The target was a rhodanese-like domain-containing protein from Periweissella beninensis.

Target sequence: MNMQKKYPSARKNINNNLTPQAIAQSIVSKNSPYFLIDIRKIPDEQHVKYIKSAHSIPRSELRALLPQFDKQKIYIICDWCAGSLASRKAIVTLLDAGLDAHELPGGVDVWYQMNLPTDS

The site comprised target loops around K41 to V48 and D79 to S84, bordered by helices bearing R59, S60, L85, K89, D109 and Y112. The starting design, a 72-residue minibinder, had no reliably predicted placement on the target.

Starting sequence: MTLIEKLGKKFVKKYPAGRDVIKKVVEDVKGMSDEEKLEYINQKANEFDDEKEDNELGFFRQKFKEAVKENQ

In silico complex, binder last:
Amino acid sequence: MNMQKKYPSARKNINNNLTPQAIAQSIVSKNSPYFLIDIRKIPDEQHVKYIKSAHSIPRSELRALLPQFDKQKIYIICDWCAGSLASRKAIVTLLDAGLDAHELPGGVDVWYQMNLPTDS
Amino acid sequence: MTLIEKLGKKFVKKYPAGRDVIKKVVEDVKGMSDEEKLEYINQKANEFDDEKEDNELGFFRQKFKEAVKENQ
């Protein structure tokens, strides 16, 4: 089975201007509509930079937490790079629950290349 | 030995769960530039099915990228 056909992009048309910089500017504000979910599973022994304000929730744990998700938020799924199978699965999971979910363009990799805000 | 070979040996000793996939990737990228190696590993990490295990390729790629930057 072609994984792209099973897990298509879930990007909604209303986010044609969604960029890492626009997200970064929004998340430093008090009332950002974005809720960033870092789905990476990082070994406990390693310290990595995290996107500022992102919530670390590995993809496999998302389904159990769905009842706690605020439907008014726009969820941004962050993985190492854009286009990963894991991020597509995460987006489908949230969309199936009636939540608004999108992939972080360029993933964490581009966010770091652009020197956008991080926590370590 | 190349930078990625040194890193791969160190990585699989510390994180044995990814041993086979890391060794194969290090072999597959022989002869490539560091930028080509990063792109190859990115493609393989994006195809990774994380249903049963951690995506060690994503983490390895990040460590390799850091090592390349430190050696410039």

All structures and binding outcomes described here were computed, not measured. Each candidate was made from, and compared with, the best design so far, called the incumbent. Replacements always refer to the binder.

## Candidate 1: Q62->H

Binder Q62, in helix 4, had no assignable contacts. Taken alone, Q62->H was predicted to tighten binding, and this candidate became the incumbent. H62 lay against target W80 and Y112, and contact with this aromatic patch probably helped settle the binder.

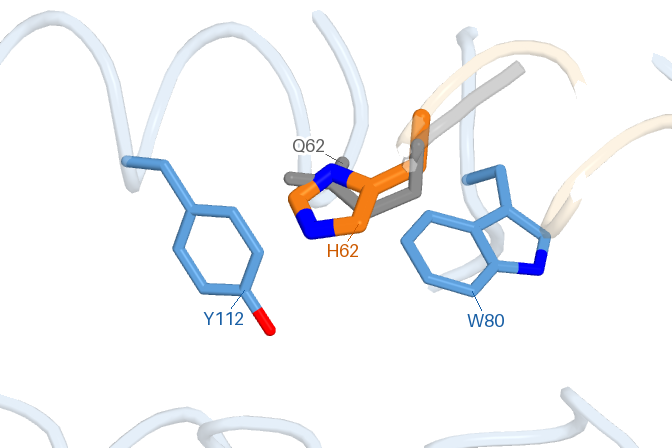
Q62->H, with the old side chain in gray, the new one in orange, and target W80 and Y112 in blue. The close-ups each come from a single predicted structure, whose polar contacts are dashed; the discussion ignores those that don't recur across predictions.

## Candidate 2: N42->I, N46->S, F59->H

In helix 3, binder N42 touched target C81, while binder N46 lay along target G83 and S84 and hydrogen-bonded to the backbone at A82 and L85. Binder F59, in helix 4, contacted target Q46, V48 and W80. In the modelled complex, this candidate bound far less favorably. Its placement became uncertain, possibly because serine could not match asparagine's reach, though no replacement was isolated.

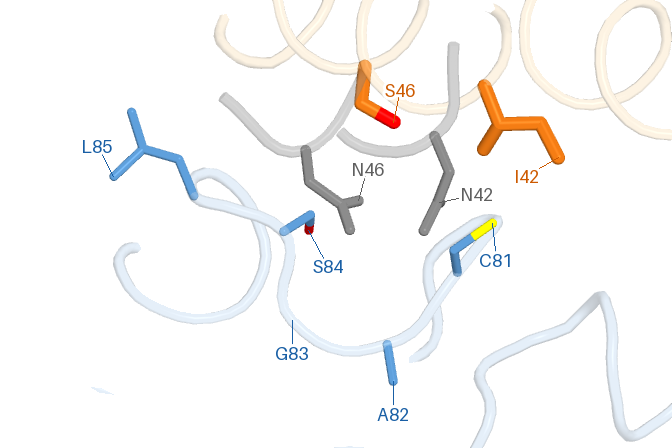
N46->S and N42->I, laid onto the earlier pose beside target C81 to L85.

## Candidate 3: N46->D, G58->H, F59->Y

Binder N46 held the target backbone, while binder G58 grazed target W80 and binder F59 rested against it. Predicted affinity declined sharply. No dependable pose emerged. Aspartate lacks asparagine's side-chain hydrogen-bond donor, which may have mattered, as may the added bulk in helix 4.

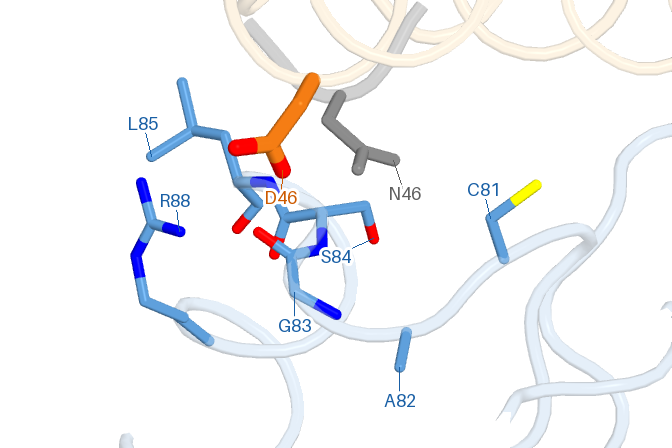
N46->D, laid onto the earlier pose near target C81 to L85 and R88.

## Candidate 4: Y15->K, N42->Y, N46->T

Binder loop residue Y15 hydrogen-bonded to target Q46, and both asparagines lined the target's C81 to L85 stretch. Once modelled, this candidate seemed a much weaker binder. It could not be placed reliably, so contacts could not reveal which replacement was costly.

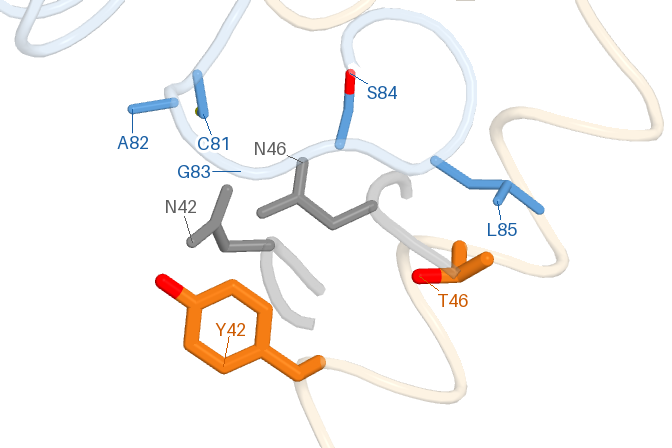
N46->T and N42->Y, superimposed on the earlier pose beside target C81 to L85.

## Candidate 5: F59->Y

This replacement added a hydroxyl to the ring lying among target Q46, V48 and W80. It was expected to lower affinity. The pose became uncertain, suggesting that this arrangement accommodated the hydroxyl poorly.

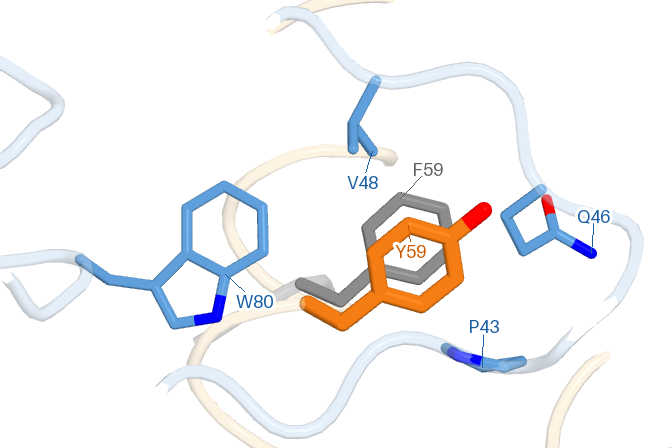
F59->Y with target P43, Q46, V48 and W80.

## Candidate 6: Y15->K, N42->W, H62->Y

Binder Y15 met target Q46, binder N42 met target C81, and binder H62 met target W80 and Y112. The replacements left a far weaker predicted binder. No clear pose remained; the larger rings may have crowded the interface, or the loss of Y15 may have loosened it.

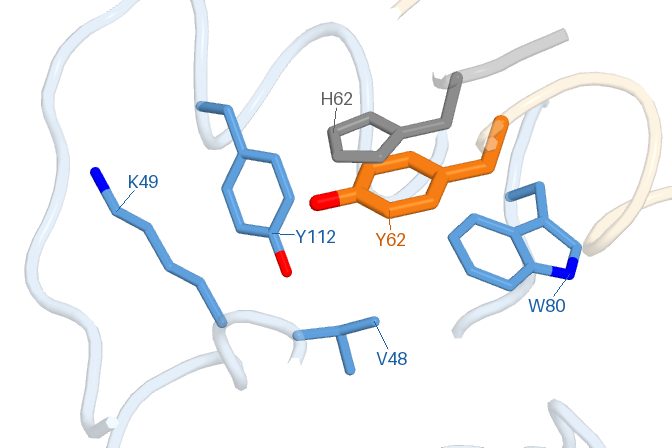
H62->Y with target V48, K49, W80 and Y112.

## Candidate 7: D54->Y, G58->Q, F59->Y

In helix 4, binder D54 formed a salt bridge with target K41, binder G58 scarcely reached target W80, and binder F59 touched target Q46, V48 and W80. Together, the replacements were predicted to tighten binding greatly, and all were carried forward.

The pose shifted, with every new side chain against target W80. Binder Y54 also hydrogen-bonded to target D79, and binder Y59 covered target I42 to D44 and V48. Binder E51 gained hydrogen bonds to the target backbone at R59 and S60, while binder N46 lost its backbone bonds. Enclosing the large tryptophan ring plausibly drove the gain. F59->Y had been unfavorable alone, so its effect may have depended on its neighbors.

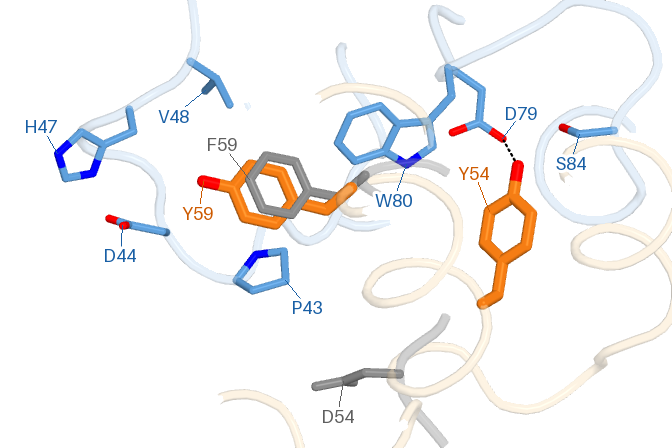
F59->Y and D54->Y with target P43, D44, V48, D79 and W80.

## Candidate 8: Y15->R

Binder Y15 now rested on target P43. In simulation, the arginine variant bound far less favorably. R15 formed a salt bridge with target E45, but binder K65 lost its bridge to target D109, and binder K63 its hydrogen bond to target H47. The new charge pair apparently could not repay these losses and that of a ring against proline.

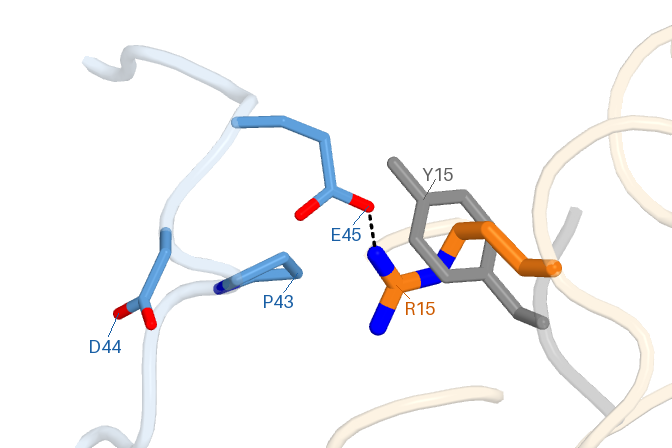
Y15->R with target P43, D44 and E45.

## Candidate 9: Y54->D, Q58->G, H62->M

Binder Y54, Q58 and H62 all touched target W80. Computed affinity fell steeply. The binder lost its defined placement, consistent with removing much of the packing around that tryptophan, although methionine's share was not separable.

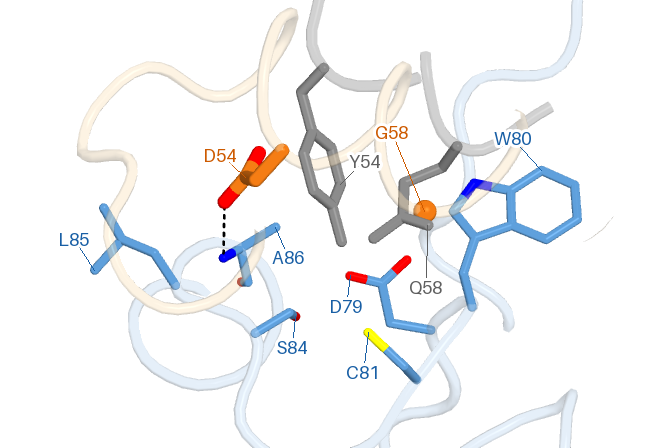
Y54->D and Q58->G with target D79, W80, C81 and S84.

## Candidate 10: E51->R

Binder E51, in helix 4, touched target K41 and hydrogen-bonded to target R59 and S60. The modelled variant seemed about as good a binder, and the incumbent stayed. In a shifted pose, R51 paired with target D79 and touched target A86, perhaps offsetting the lost hydrogen bonds.

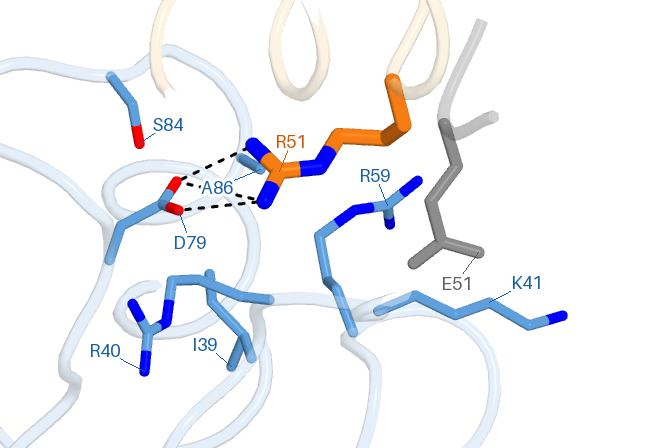
E51->R with target K41, R59, D79 and A86.

## Candidate 11: Q58->A

Binder Q58 lay against target W80. Shortening it was expected to lower affinity greatly. A58 still touched the tryptophan, but binder Y54 lost its packing there and binder N55 its hydrogen bond. Glutamine therefore seemed to support its neighbors' contacts as well as its own.

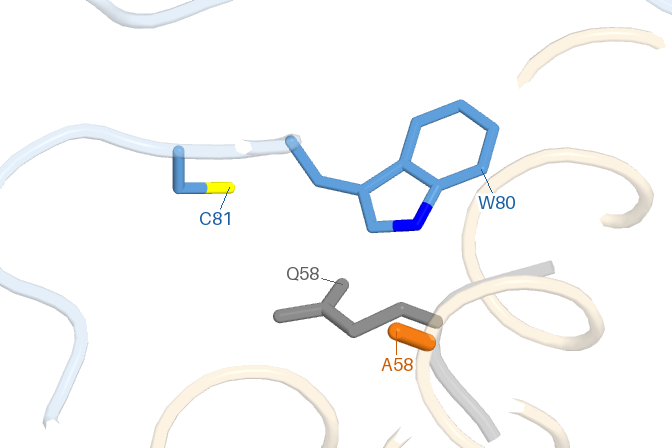
Q58->A with target W80 and C81.

## Candidate 12: Q58->E, R61->K

Binder Q58 touched target W80, and binder R61, a helical turn away, paired with target D109. The replacements left a much weaker predicted binder. Both contacts survived, but helix 3 lost packing on target C81 and S84. The local contacts did not explain so large a decline, though placing a charge against tryptophan may have been costly.

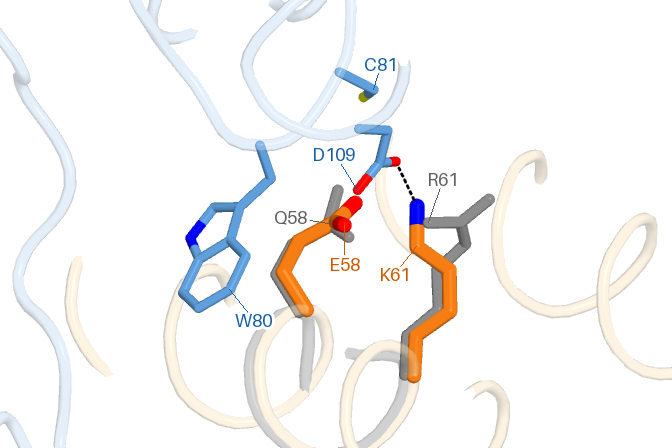
Q58->E and R61->K with target W80, C81 and D109.

## Candidate 13: N42->K, N55->D

Binder N42 touched target C81, while binder N55, in helix 4, hydrogen-bonded to target W80 and the K41 backbone. This candidate was predicted to bind far less tightly. K42 kept its contact, but D55 lost the backbone bond and sat near target D79. Repulsion between these acids was a plausible, unisolated cause.

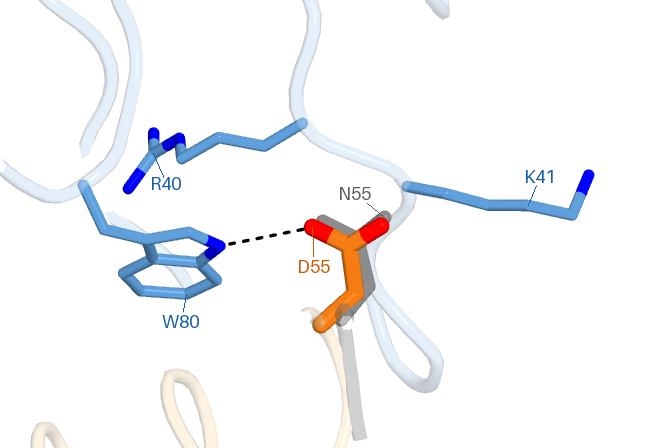
N55->D with target R40, K41 and W80.

## Candidate 14: F48->I, D49->E

In a binder loop, F48 brushed target L85 and D49 formed a salt bridge with target K89. In the modelled complex, this candidate bound more favorably, and it became the incumbent. I48 and E49 made the same contacts, leaving the gain unexplained; glutamate's longer reach may have eased the charge pairing.

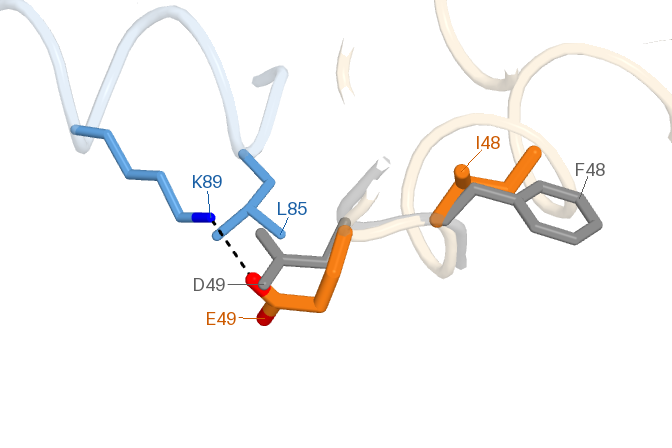
D49->E and F48->I with target L85 and K89.

## Candidate 15: Y15->F, Y59->R, R61->D

Binder Y15 touched target P43, binder Y59 covered target I42, P43, V48 and W80, and binder R61 paired with target D109. Predicted affinity dropped sharply. Binder F15 and R59 both met target Q46, while binder D61 found no lasting partner. Reversing the charge opposite target D109 was a likely contributor.

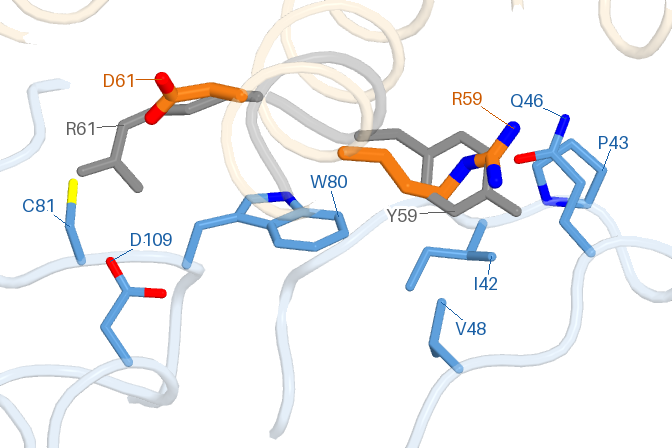
Y59->R and R61->D with target Q46, W80 and D109.

## Candidate 16: Y59->R

Here only binder Y59, lying on target I42, P43, V48 and W80, was replaced. The modelled variant seemed little different as a binder and was not adopted. Arginine kept most of that packing and hydrogen-bonded to the backbone of target D44, its long side chain apparently substituting for the ring. Candidate 15's decline thus probably involved its other replacements.

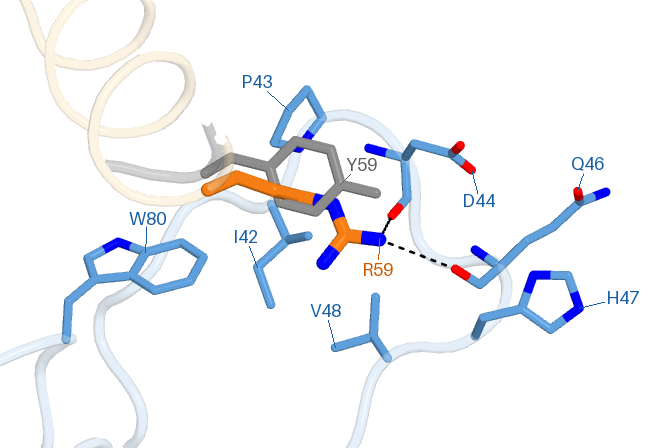
Y59->R with target I42, P43, D44 and W80.

## Candidate 17: H62->T

Binder H62 contacted target W80 and Y112. Threonine was expected to leave affinity roughly intact, and the incumbent stayed. T62 touched only target W80, suggesting that neither a ring nor the contact with target Y112 was essential here.

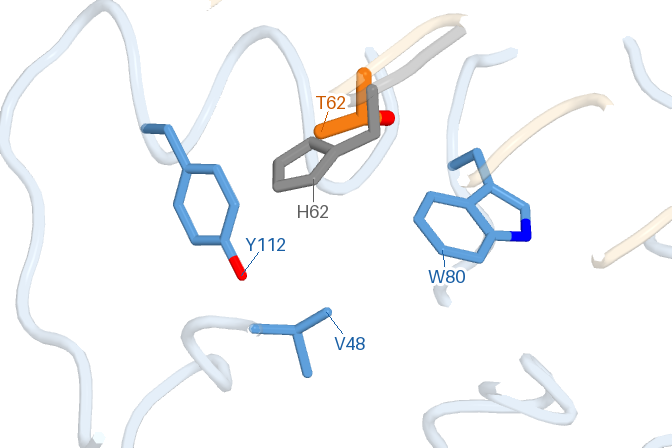
H62->T with target V48, W80 and Y112.

## The resulting design

Candidate 14 was the best overall, predicted to bind far better than the start and with a confidently modelled interface. It carried F48->I, D49->E, D54->Y, G58->Q, F59->Y and Q62->H.

Final sequence: MTLIEKLGKKFVKKYPAGRDVIKKVVEDVKGMSDEEKLEYINQKANEIEDEKEYNELQYFRHKFKEAVKENQ

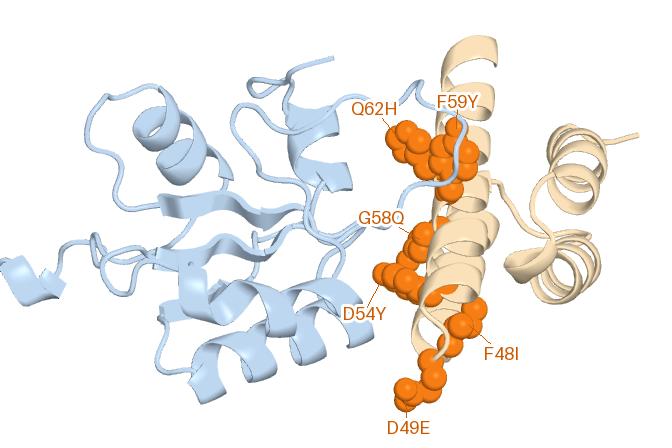
The final complex, with the target in pale blue, the binder in pale orange, and side chains differing from the start as orange spheres.

The predictions favored a binder whose helix 4 surrounded target W80. That meant tyrosine at 54, a neutral hydrogen-bonding amide at 55, glutamine at 58, a large side chain such as tyrosine or arginine at 59, and histidine or threonine at 62. Around this core, the favored design kept binder Y15 against target P43, binder R61 and K65 opposite target D109, and binder E49, introduced alongside I48, opposite target K89. Binder position 51 tolerated either charge.

The clearest things to avoid in the binder were alanine at 58, arginine at 15, and tyrosine at 59 without the accompanying replacements at 54 and 58. With less certainty, because they were tried only in combinations, the predictions also disfavored acids at 55, 58 or 61 and replacing the asparagines at 42 and 46.